# Reading a minibinder interface on a Catenovulum protein

The surface our binder covers is a patch of helices and loops, with hydrophobic side chains flanked by charged ones. It belongs to a gamma-glutamylcyclotransferase family protein from an unclassified Catenovulum, possibly just one domain of it. Every complex here is a computed model, and every binding outcome is a prediction, not a measurement.

Target: MTNIFTYGSLMYAPVWQTIVAGNYHSEPACLDGFIRYGVKNEEYPVVKPNPQAQTQGLIYFNVNSQDLTRLDIFEGEYYQRQTKNLVLAKGETIQADCYILKPDYYDISDNLDWSIQKFEQVGLQNFLAKYNGFNAIQSQ

Starting minibinder, 85 residues: SEFRRLDAEEATELARRLLARLGMELPPDRVRERYDERAGGGTVSAEELAQIIVDVLGEPARRNKRHLFAVLAGVRYVDRKLAAQ

Here is the predicted structure of the unmutated complex.
Amino acid sequence: MTNIFTYGSLMYAPVWQTIVAGNYHSEPACLDGFIRYGVKNEEYPVVKPNPQAQTQGLIYFNVNSQDLTRLDIFEGEYYQRQTKNLVLAKGETIQADCYILKPDYYDISDNLDWSIQKFEQVGLQNFLAKYNGFNAIQSQ
Amino acid sequence: SEFRRLDAEEATELARRLLARLGMELPPDRVRERYDERAGGGTVSAEELAQIIVDVLGEPARRNKRHLFAVLAGVRYVDRKLAAQ
């Protein structure tokens, strides 16, 4: 059982529910000391260390080991899962695992702030549509 | 249960179908080789099948979250179908 902090595509139910089978409580949370950047030519972000930055996202609580394995597969080679302290809206600190961009792959970052608004308007639909062969079959 | 395990024949055929949807027409023998390496003659979970597919796709897939999403979406869809049986 592990808390998982998300800051990109996994914050959105259509993506999260495709990856994991379980249902988990979630809350807004802040990751101090990390900045969220876009990925060159992609709709999803990374986070990199930056002592002056904060990244807002969601914690999913008590994710089981089977779903954790699915998340690890989904995040792939560029990210390493690391335990960090997260701050909840009420100010409480809690531990959660975060997917952090590996230093060897820093060059995939465009080093521009990742836009949540652009993702919600366009990027999420583009992300889902590129794999809609499965979704189209399901919806029929 | 939605965690039903797959034997070698079922897993190989499902992997082949998922790879074909990604535009990959790899021979079933390559899928079976990866299955045998992971399962050692036993059965696999949906997660292990997803990992087998990623292994067959290779480095490009491990570096492409959209491909990884499609693999997991396909495995989740198959997993739900098996659980409904």
């Amino acid at each position: 059982m592990t808390n998982i902090f998300t800051y990109g595509s996994l914050m959105y139910a259509p993506v999260w529910q495709t990856i994991v089978a379980g249902n988990y409580h979630s809350e807004p949370a802040c990751l101090d000391g990390f900045i969220r950047y876009g990925v060159k030519n992609e709709e999803y972000p990374v986070v990199k260390p930056n002592p002056q930055a904060q990244t807002q996202g969601l914690i999913y609580f008590n994710v089981n080991s089977q779903d954790l394995t699915r998340l690890d597969i989904f995040e792939g080679e560029y990210y390493q899962r690391q335990t960090k302290n997260l701050v909840l809206a009420k100010g409480e600190t809690i531990q959660a695992d975060c997917y952090i961009l590996k230093p060897d792959y820093y060059d995939i970052s465009d080093n521009l702030d990742w836009s949540i608004q652009k993702f919600e308007q366009v990027g999420l639909q583009n992300f889902l549509a590129k794999y809609n062969g499965f979704n189209a079959i399901q919806s029929q | 249960s939605e965690f039903r395990r797959l034997d070698a024949e079922e897993a190989t055929e499902l992997a082949r179908r998922l790879l074909a949807r990604l535009g990959m027409e790899l021979p079933p023998d390559r899928v079976r080789e990866r299955y045998d390496e992971r399962a050692g003659g036993g059965t696999v979970s949906a997660e292990e099948l997803a990992q087998i597919i990623v292994d067959v796709l290779g480095e490009p897939a491990r570096r492409n979250k959209r491909h990884l999403f499609a693999v997991l979406a396909g495995v989740r869809y198959v997993d739900r179908k098996l659980a409904a049986q």

The binder meets this surface mainly through its fifth helix. Each mutant alters the current lead, initially the starting design, and is compared with it.

## 1. R63W

Q: Binder Arg63, in helix 4, lies against target Glu77 and Tyr78, forming a salt bridge with Glu77 and a hydrogen bond to Tyr105. If I introduce R63W, does predicted binding go down?

A: Yes, it drops sharply. The mutant cannot be placed confidently on the target. A bulky, neutral ring probably suits this acidic spot less than a flexible, positive chain.

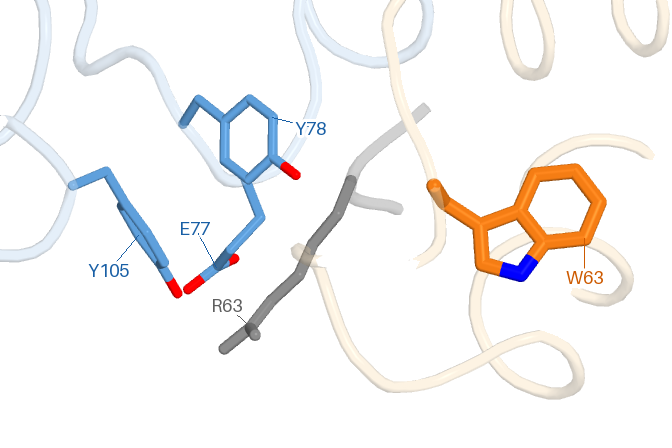
R63W beside target Glu77, Tyr78 and Tyr105, with the old side chain gray, the new one orange and target residues blue. Throughout, dashed lines are the polar contacts of just the one model drawn; the text follows the consensus of the predictions, so the two can differ.

## 2. Q51F and R66E

Q: Binder Gln51, in helix 3, grazes target Ile73. Arg66, in helix 5, pairs with target Glu42 and touches Lys130. If we swap in Q51F and R66E, does the modelled binder hold on any differently?

A: Yes, it loses hold badly, and no reliable pose emerges. Added bulk and a charge reversal arrive together, so neither can be singled out.

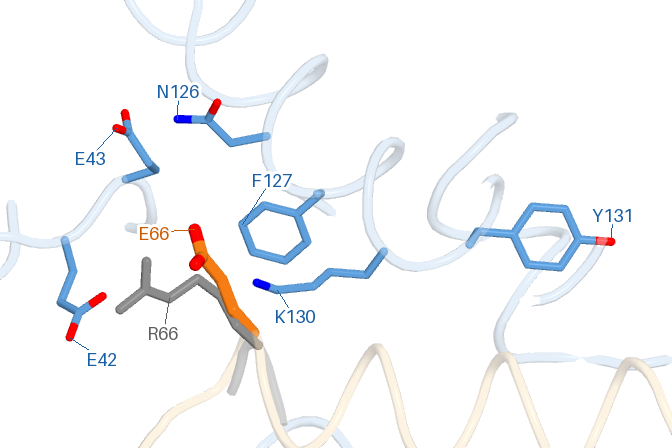
R66E with target Glu42, Phe127, Lys130 and Tyr131.

## 3. A50L and K65D

Q: Binder Ala50, in helix 3, just brushes target Ile73. Lys65, in helix 5, sits among target Tyr44, Phe74, Tyr79 and Phe127, with a salt bridge to Glu75 and a hydrogen bond to Tyr79. Do A50L and K65D hurt predicted binding?

A: Yes, severely, leaving the pose uncertain. A short acid would plausibly be repelled by Glu75, though the larger leucine may contribute.

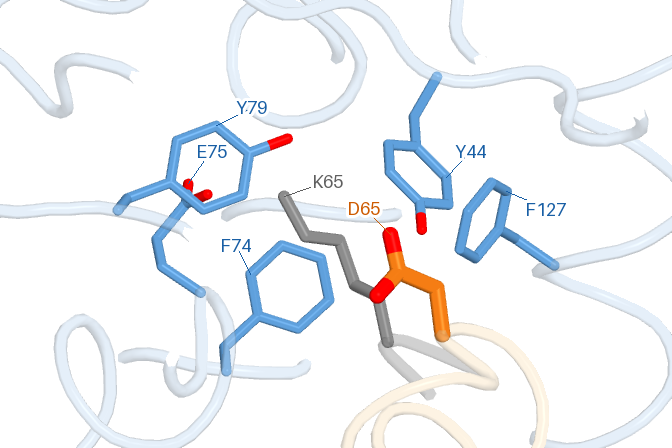
K65D with target Tyr44, Phe74, Glu75, Tyr79 and Phe127.

## 4. D36E and G74A

Q: Binder Asp36, in helix 2, has no lasting target contact, while Gly74, in helix 5, skims target Phe134. Is D36E with G74A a predicted upgrade over the current lead?

A: Yes, it's an upgrade, and becomes the current lead. Ala74 rests against Phe134, while Glu36 stays clear of the target. Binder Gln51 now packs against target Ile73, and Arg76 hydrogen-bonds to the target's Val20 backbone. Binder Leu18 loses Phe134, and Asp79 loses its salt bridge to target Arg70. Alanine may add packing and steady the helix, but its share is not isolated.

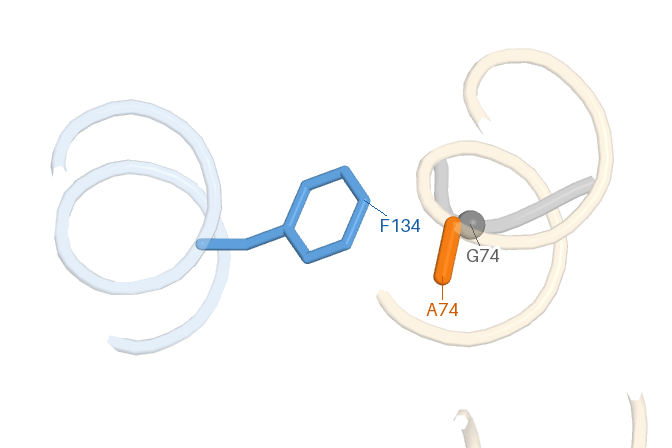
G74A beside target Phe134.

## 5. Q51A and L68Q

Q: Binder Gln51 leans on target Ile73, and Leu68, in helix 5, on target Phe74. How would you characterise the predicted effect of Q51A and L68Q on binding?

A: Strongly unfavourable, with no dependable pose. One mutation shortens a side chain and the other makes one polar, so either could leave this hydrophobic patch poorly covered.

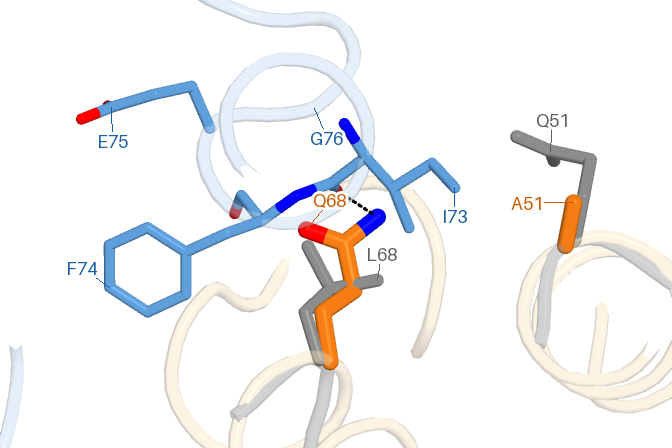
L68Q and Q51A with target Ile73, Phe74, Glu75 and Gly76.

## 6. L22K and K65V

Q: Binder Leu22, in helix 1, has no regular target partner. Lys65 nestles among target Tyr44, Phe74 and Tyr79, bonding with Glu75 and Tyr79. Are L22K and K65V likely to make the modelled binder stickier?

A: No, likely far less sticky. Lys22 reaches target Tyr131 and hydrogen-bonds to the Lys130 backbone. Val65 keeps Tyr44 and Phe74 but loses both polar bonds, a loss that probably outweighs the new contacts.

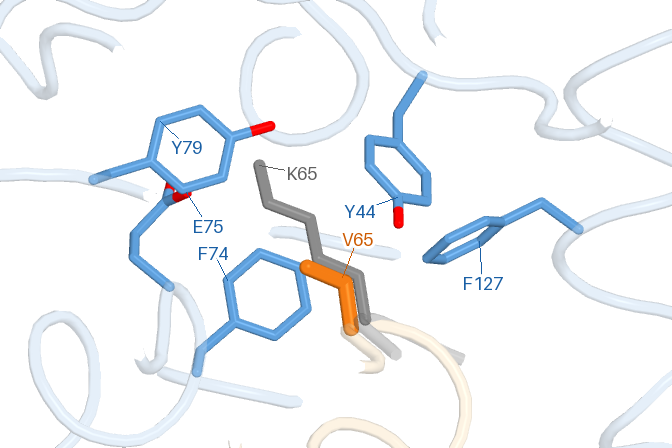
K65V with target Tyr44, Phe74, Glu75 and Tyr79.

## 7. L72Y and Y77F

Q: In binder helix 5, Leu72 touches target Ile19, Ile73 and Phe74, while Tyr77 touches target Phe134 and Gln138. If I introduce L72Y and Y77F, does predicted binding go down?

A: Yes, it drops steeply. Phe77 keeps the same partners, but Tyr72 trades Phe74 for target Arg70. Binder Phe69 loses Ile19, and Arg62 loses its backbone hydrogen bond to target Glu77. Tyrosine may be too large at 72, although the missing hydroxyl at 77 could also matter.

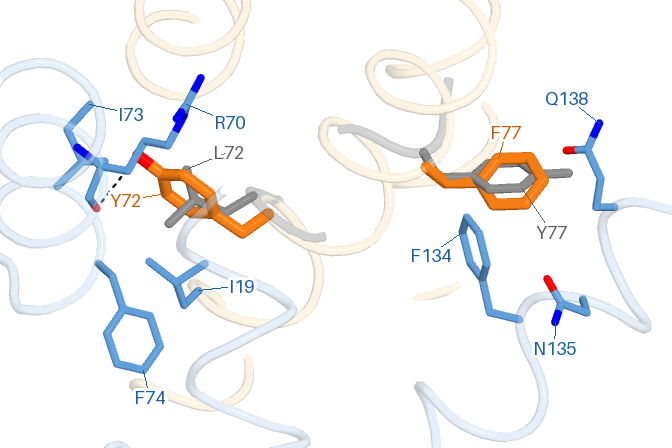
L72Y and Y77F with target Ile19, Arg70, Ile73, Phe74, Phe134 and Gln138.

## 8. E48Q

Q: Binder Glu48, in helix 3, makes no consistent target contact. If we swap in E48Q, does the modelled binder hold on any differently?

A: Not really; about the same as before. Gln48 also stays off the target, so this charge seems dispensable. The current lead is unchanged.

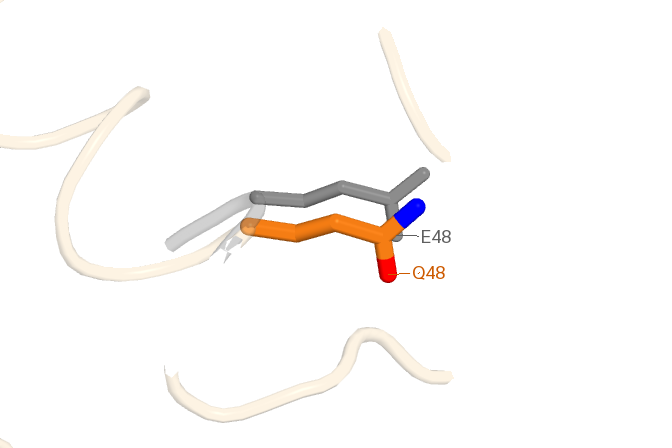
E48Q, with no target residue close enough to draw.

## 9. E37A and T43S

Q: Neither binder Glu37, in helix 2, nor Thr43, in a loop, steadily touches the target. Do E37A and T43S hurt predicted binding?

A: No, they help, and this mutant becomes the current lead. Neither new residue engages the target. Elsewhere, binder Leu18 regains target Phe134 and Asp79 regains its salt bridge to target Arg70, while Phe3 leaves target Gln66. The effect may be indirect; the mutated residues' contacts do not explain it.

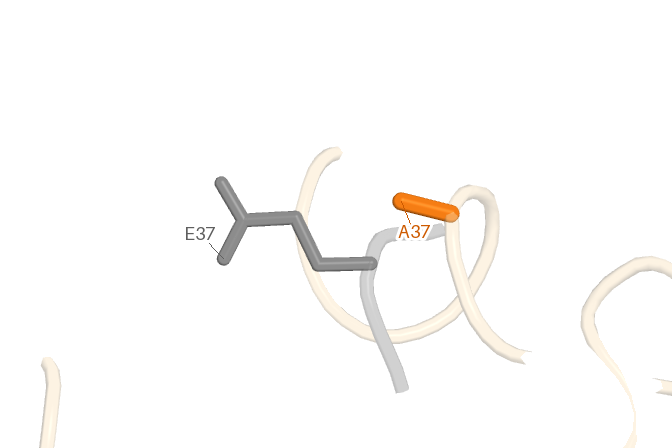
E37A, with the old binder overlaid on the new pose and no target residue close enough to draw.

## 10. K65M and A73S

Q: Binder Lys65 lies against target Tyr44, Phe74 and Tyr79 and pairs with Glu75. Ala73, also in helix 5, touches target Phe134. Is K65M with A73S a predicted upgrade?

A: No, it's a large downgrade. Met65 keeps lysine's neighbours and adds target Phe127, but cannot form the salt bridge. Ser73 still touches Phe134. Filling the pocket without a positive charge seems insufficient, though serine may also weaken the helix.

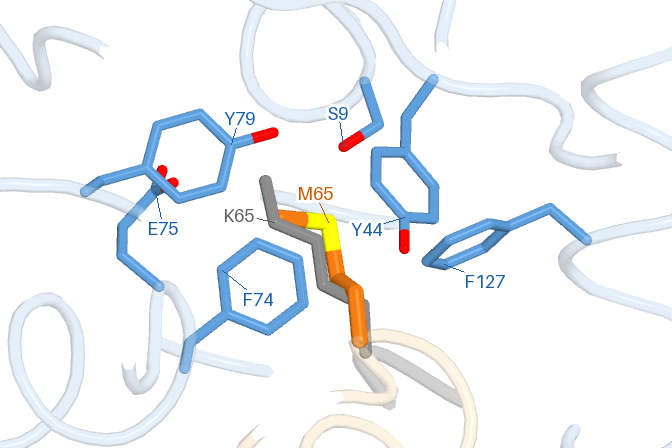
K65M with target Tyr44, Phe74, Glu75, Tyr79 and Phe127.

## 11. K65G

Q: Binder Lys65 still occupies its aromatic pocket, paired with target Glu75. What is the predicted effect of K65G alone on binding?

A: Very unfavourable. Gly65 only grazes target Ile73 through Gly76. Binder Glu47, Gln51 and Leu72 also lose contact with target Gln66, Ile73 and Arg70, respectively. This lone mutation shows that the position matters, probably through charge, packing and helix stability together.

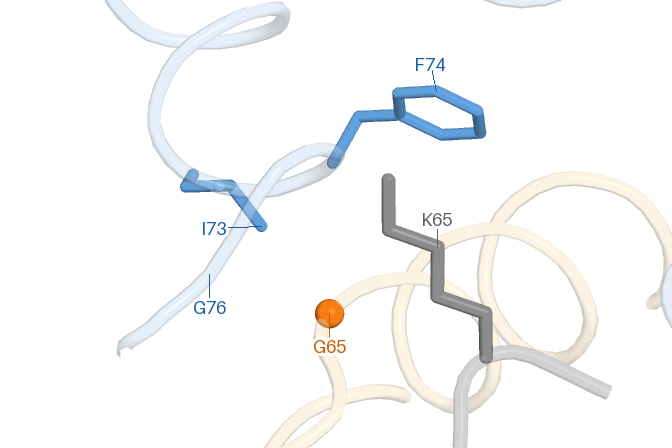
K65G near target Ile73, Phe74 and Gly76, with the old binder overlaid on the new pose.

## 12. L14H

Q: Binder Leu14, in helix 1, rests on target Phe134. Is L14H likely to make the modelled binder stickier?

A: Yes, likely stickier, and it becomes the current lead. His14 keeps the Phe134 contact, and binder Arg76 no longer sits close to the like-charged target Arg70. A polar ring may suit this aromatic edge of the interface, and reduced repulsion may help too.

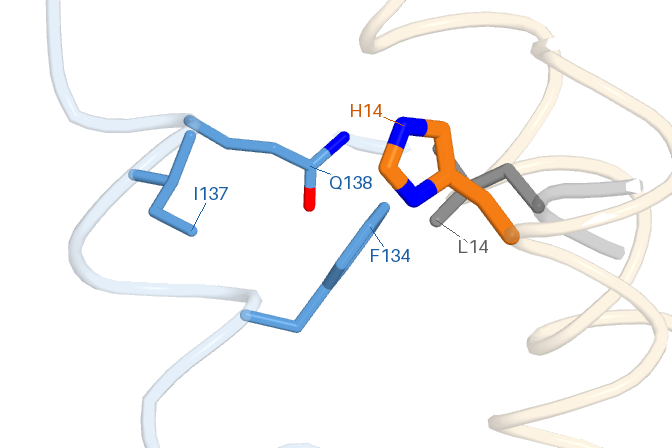
L14H with target Phe134, Ile137 and Gln138.

## 13. A46V and L68F

Q: Binder Ala46, in helix 3, lightly touches target Arg70, and Leu68 sits against target Phe74. If I introduce A46V and L68F, does predicted binding go down?

A: Yes, it drops a long way. Val46 still only brushes Arg70, while Phe68 adds target Ile73. Binder Glu47, Arg63 and Leu72 lose packing against target Gln66, Glu77 and Arg70, respectively. Extra bulk at either position may disturb the fit.

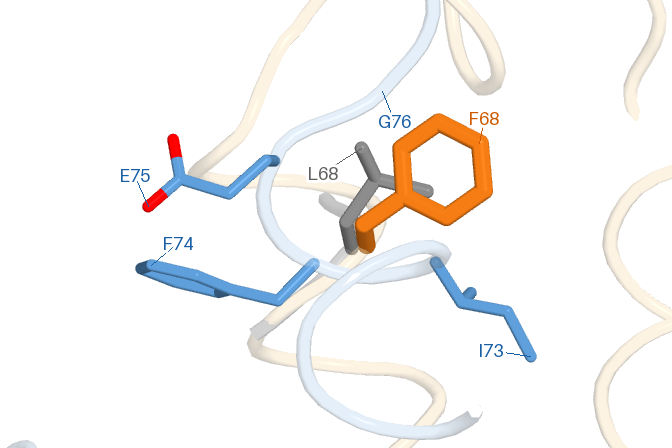
L68F with target Ile73, Phe74, Glu75 and Gly76.

## 14. E59W

Q: Binder Glu59, in helix 4, lies near another negative charge, target Glu77. If we swap in E59W, does the modelled binder hold on any differently?

A: Yes, it holds far less well. Trp59 removes the apparent repulsion but finds no steady target partner. The contacts do not explain the loss; tryptophan may unsettle the binder itself.

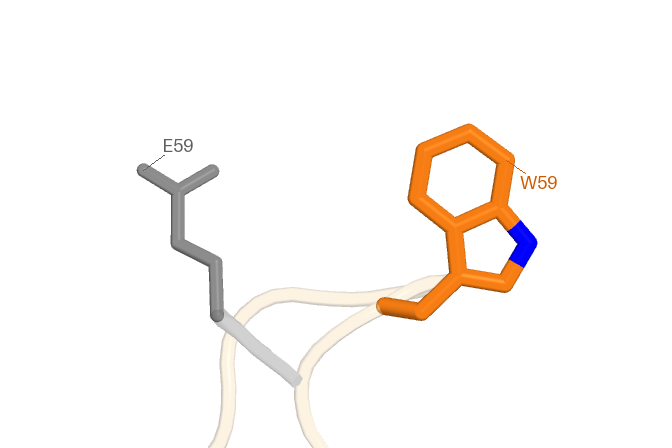
E59W, with the old binder overlaid on the new pose and no target residue close enough to draw.

## 15. R63K and R66E

Q: Binder Arg63 bonds with target Glu77 and Tyr105 and touches Tyr78. Arg66 pairs with target Glu42, touches Phe127 and makes a backbone hydrogen bond to Tyr131. Do R63K and R66E hurt predicted binding?

A: No, it is essentially unchanged, and the current lead stays. Lys63 touches the same residues without the polar bonds. Glu66 sits near the like-charged Glu42, but keeps the Tyr131 bond and forms a salt bridge with target Lys130. Having both charges nearby may let position 66 switch partners. That casts suspicion on Q51F in mutant 2, though the backgrounds differ.

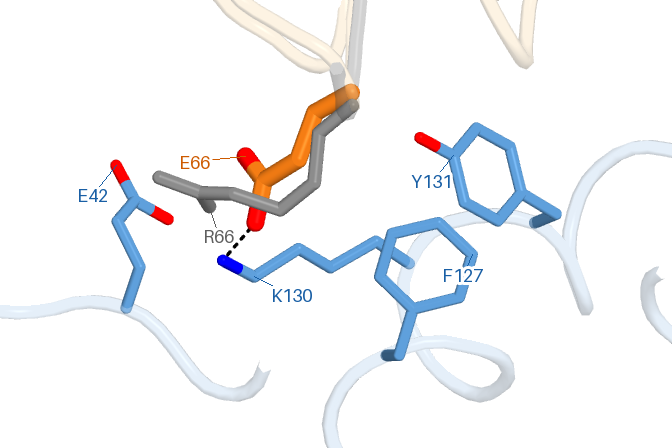
R66E with target Glu42, Phe127, Lys130 and Tyr131.

## 16. R76V

Q: Binder Arg76, in helix 5, touches target Thr18 and Ala21 and hydrogen-bonds to the Val20 backbone. Is R76V a predicted upgrade?

A: No, it's a sideways move, and is not kept. Val76 touches target Arg70 instead. Binder Arg80 takes over the Val20 bond and Tyr77 gains one to target Gln138, which may compensate.

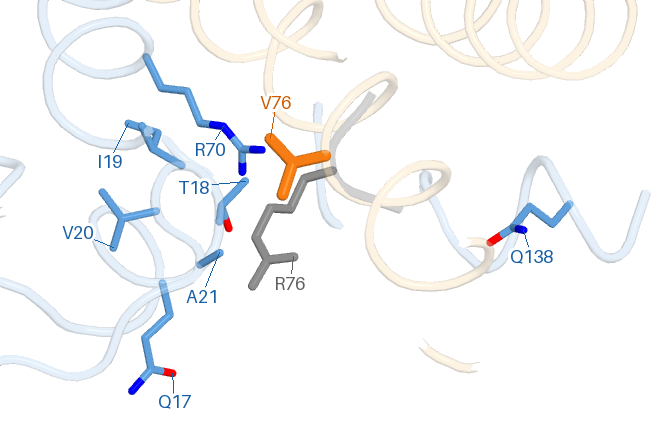
R76V with target Thr18, Val20, Ala21, Arg70 and Gln138.

## What this target wants

The best design is mutant 12, carrying L14H, D36E, E37A, T43S and G74A. It has a confidently modelled interface and is predicted to bind far better than the start.

Final sequence: SEFRRLDAEEATEHARRLLARLGMELPPDRVRERYEARAGGGSVSAEELAQIIVDVLGEPARRNKRHLFAVLAAVRYVDRKLAAQ

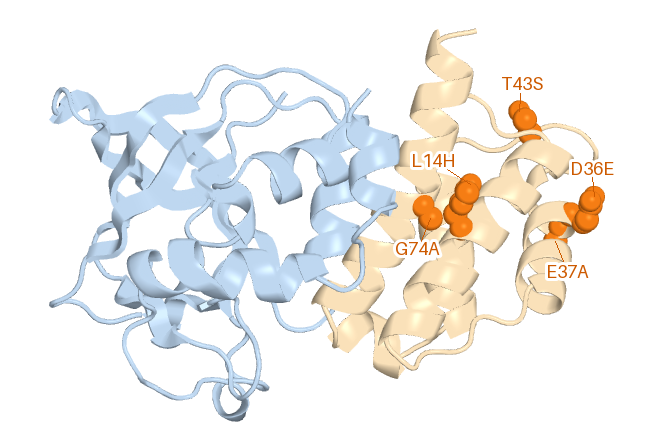
The final complex, with the target pale blue, the binder pale orange and side chains that differ from the start as orange spheres.

The predictions favor lysine at binder position 65, long enough to lie among target Tyr44, Phe74 and Tyr79, and positively charged to meet Glu75. Beside it, binder Leu68, Phe69 and Leu72 cover the hydrophobic surface around target Ile19, Ile73 and Phe74. Phe69 has the broadest contacts but was never varied, and the leucines were changed only alongside other mutations.

Around this core, the models favor a flexible, positive residue at binder 63 near target Glu77, and histidine over leucine at 14 against target Phe134. Alanine at 74 appears helpful, though it was never tested alone. Binder Glu47 and Asp79, both untested, pair with target Arg70. Positions 48 and 76 tolerate the substitutions tried, and 66 accepts a charge reversal alongside R63K.

The predictions argue against replacing Lys65, putting tryptophan at 59 or 63, and, more tentatively, adding bulk or polarity at 68 and 72. Here, modest changes around a preserved core fare best.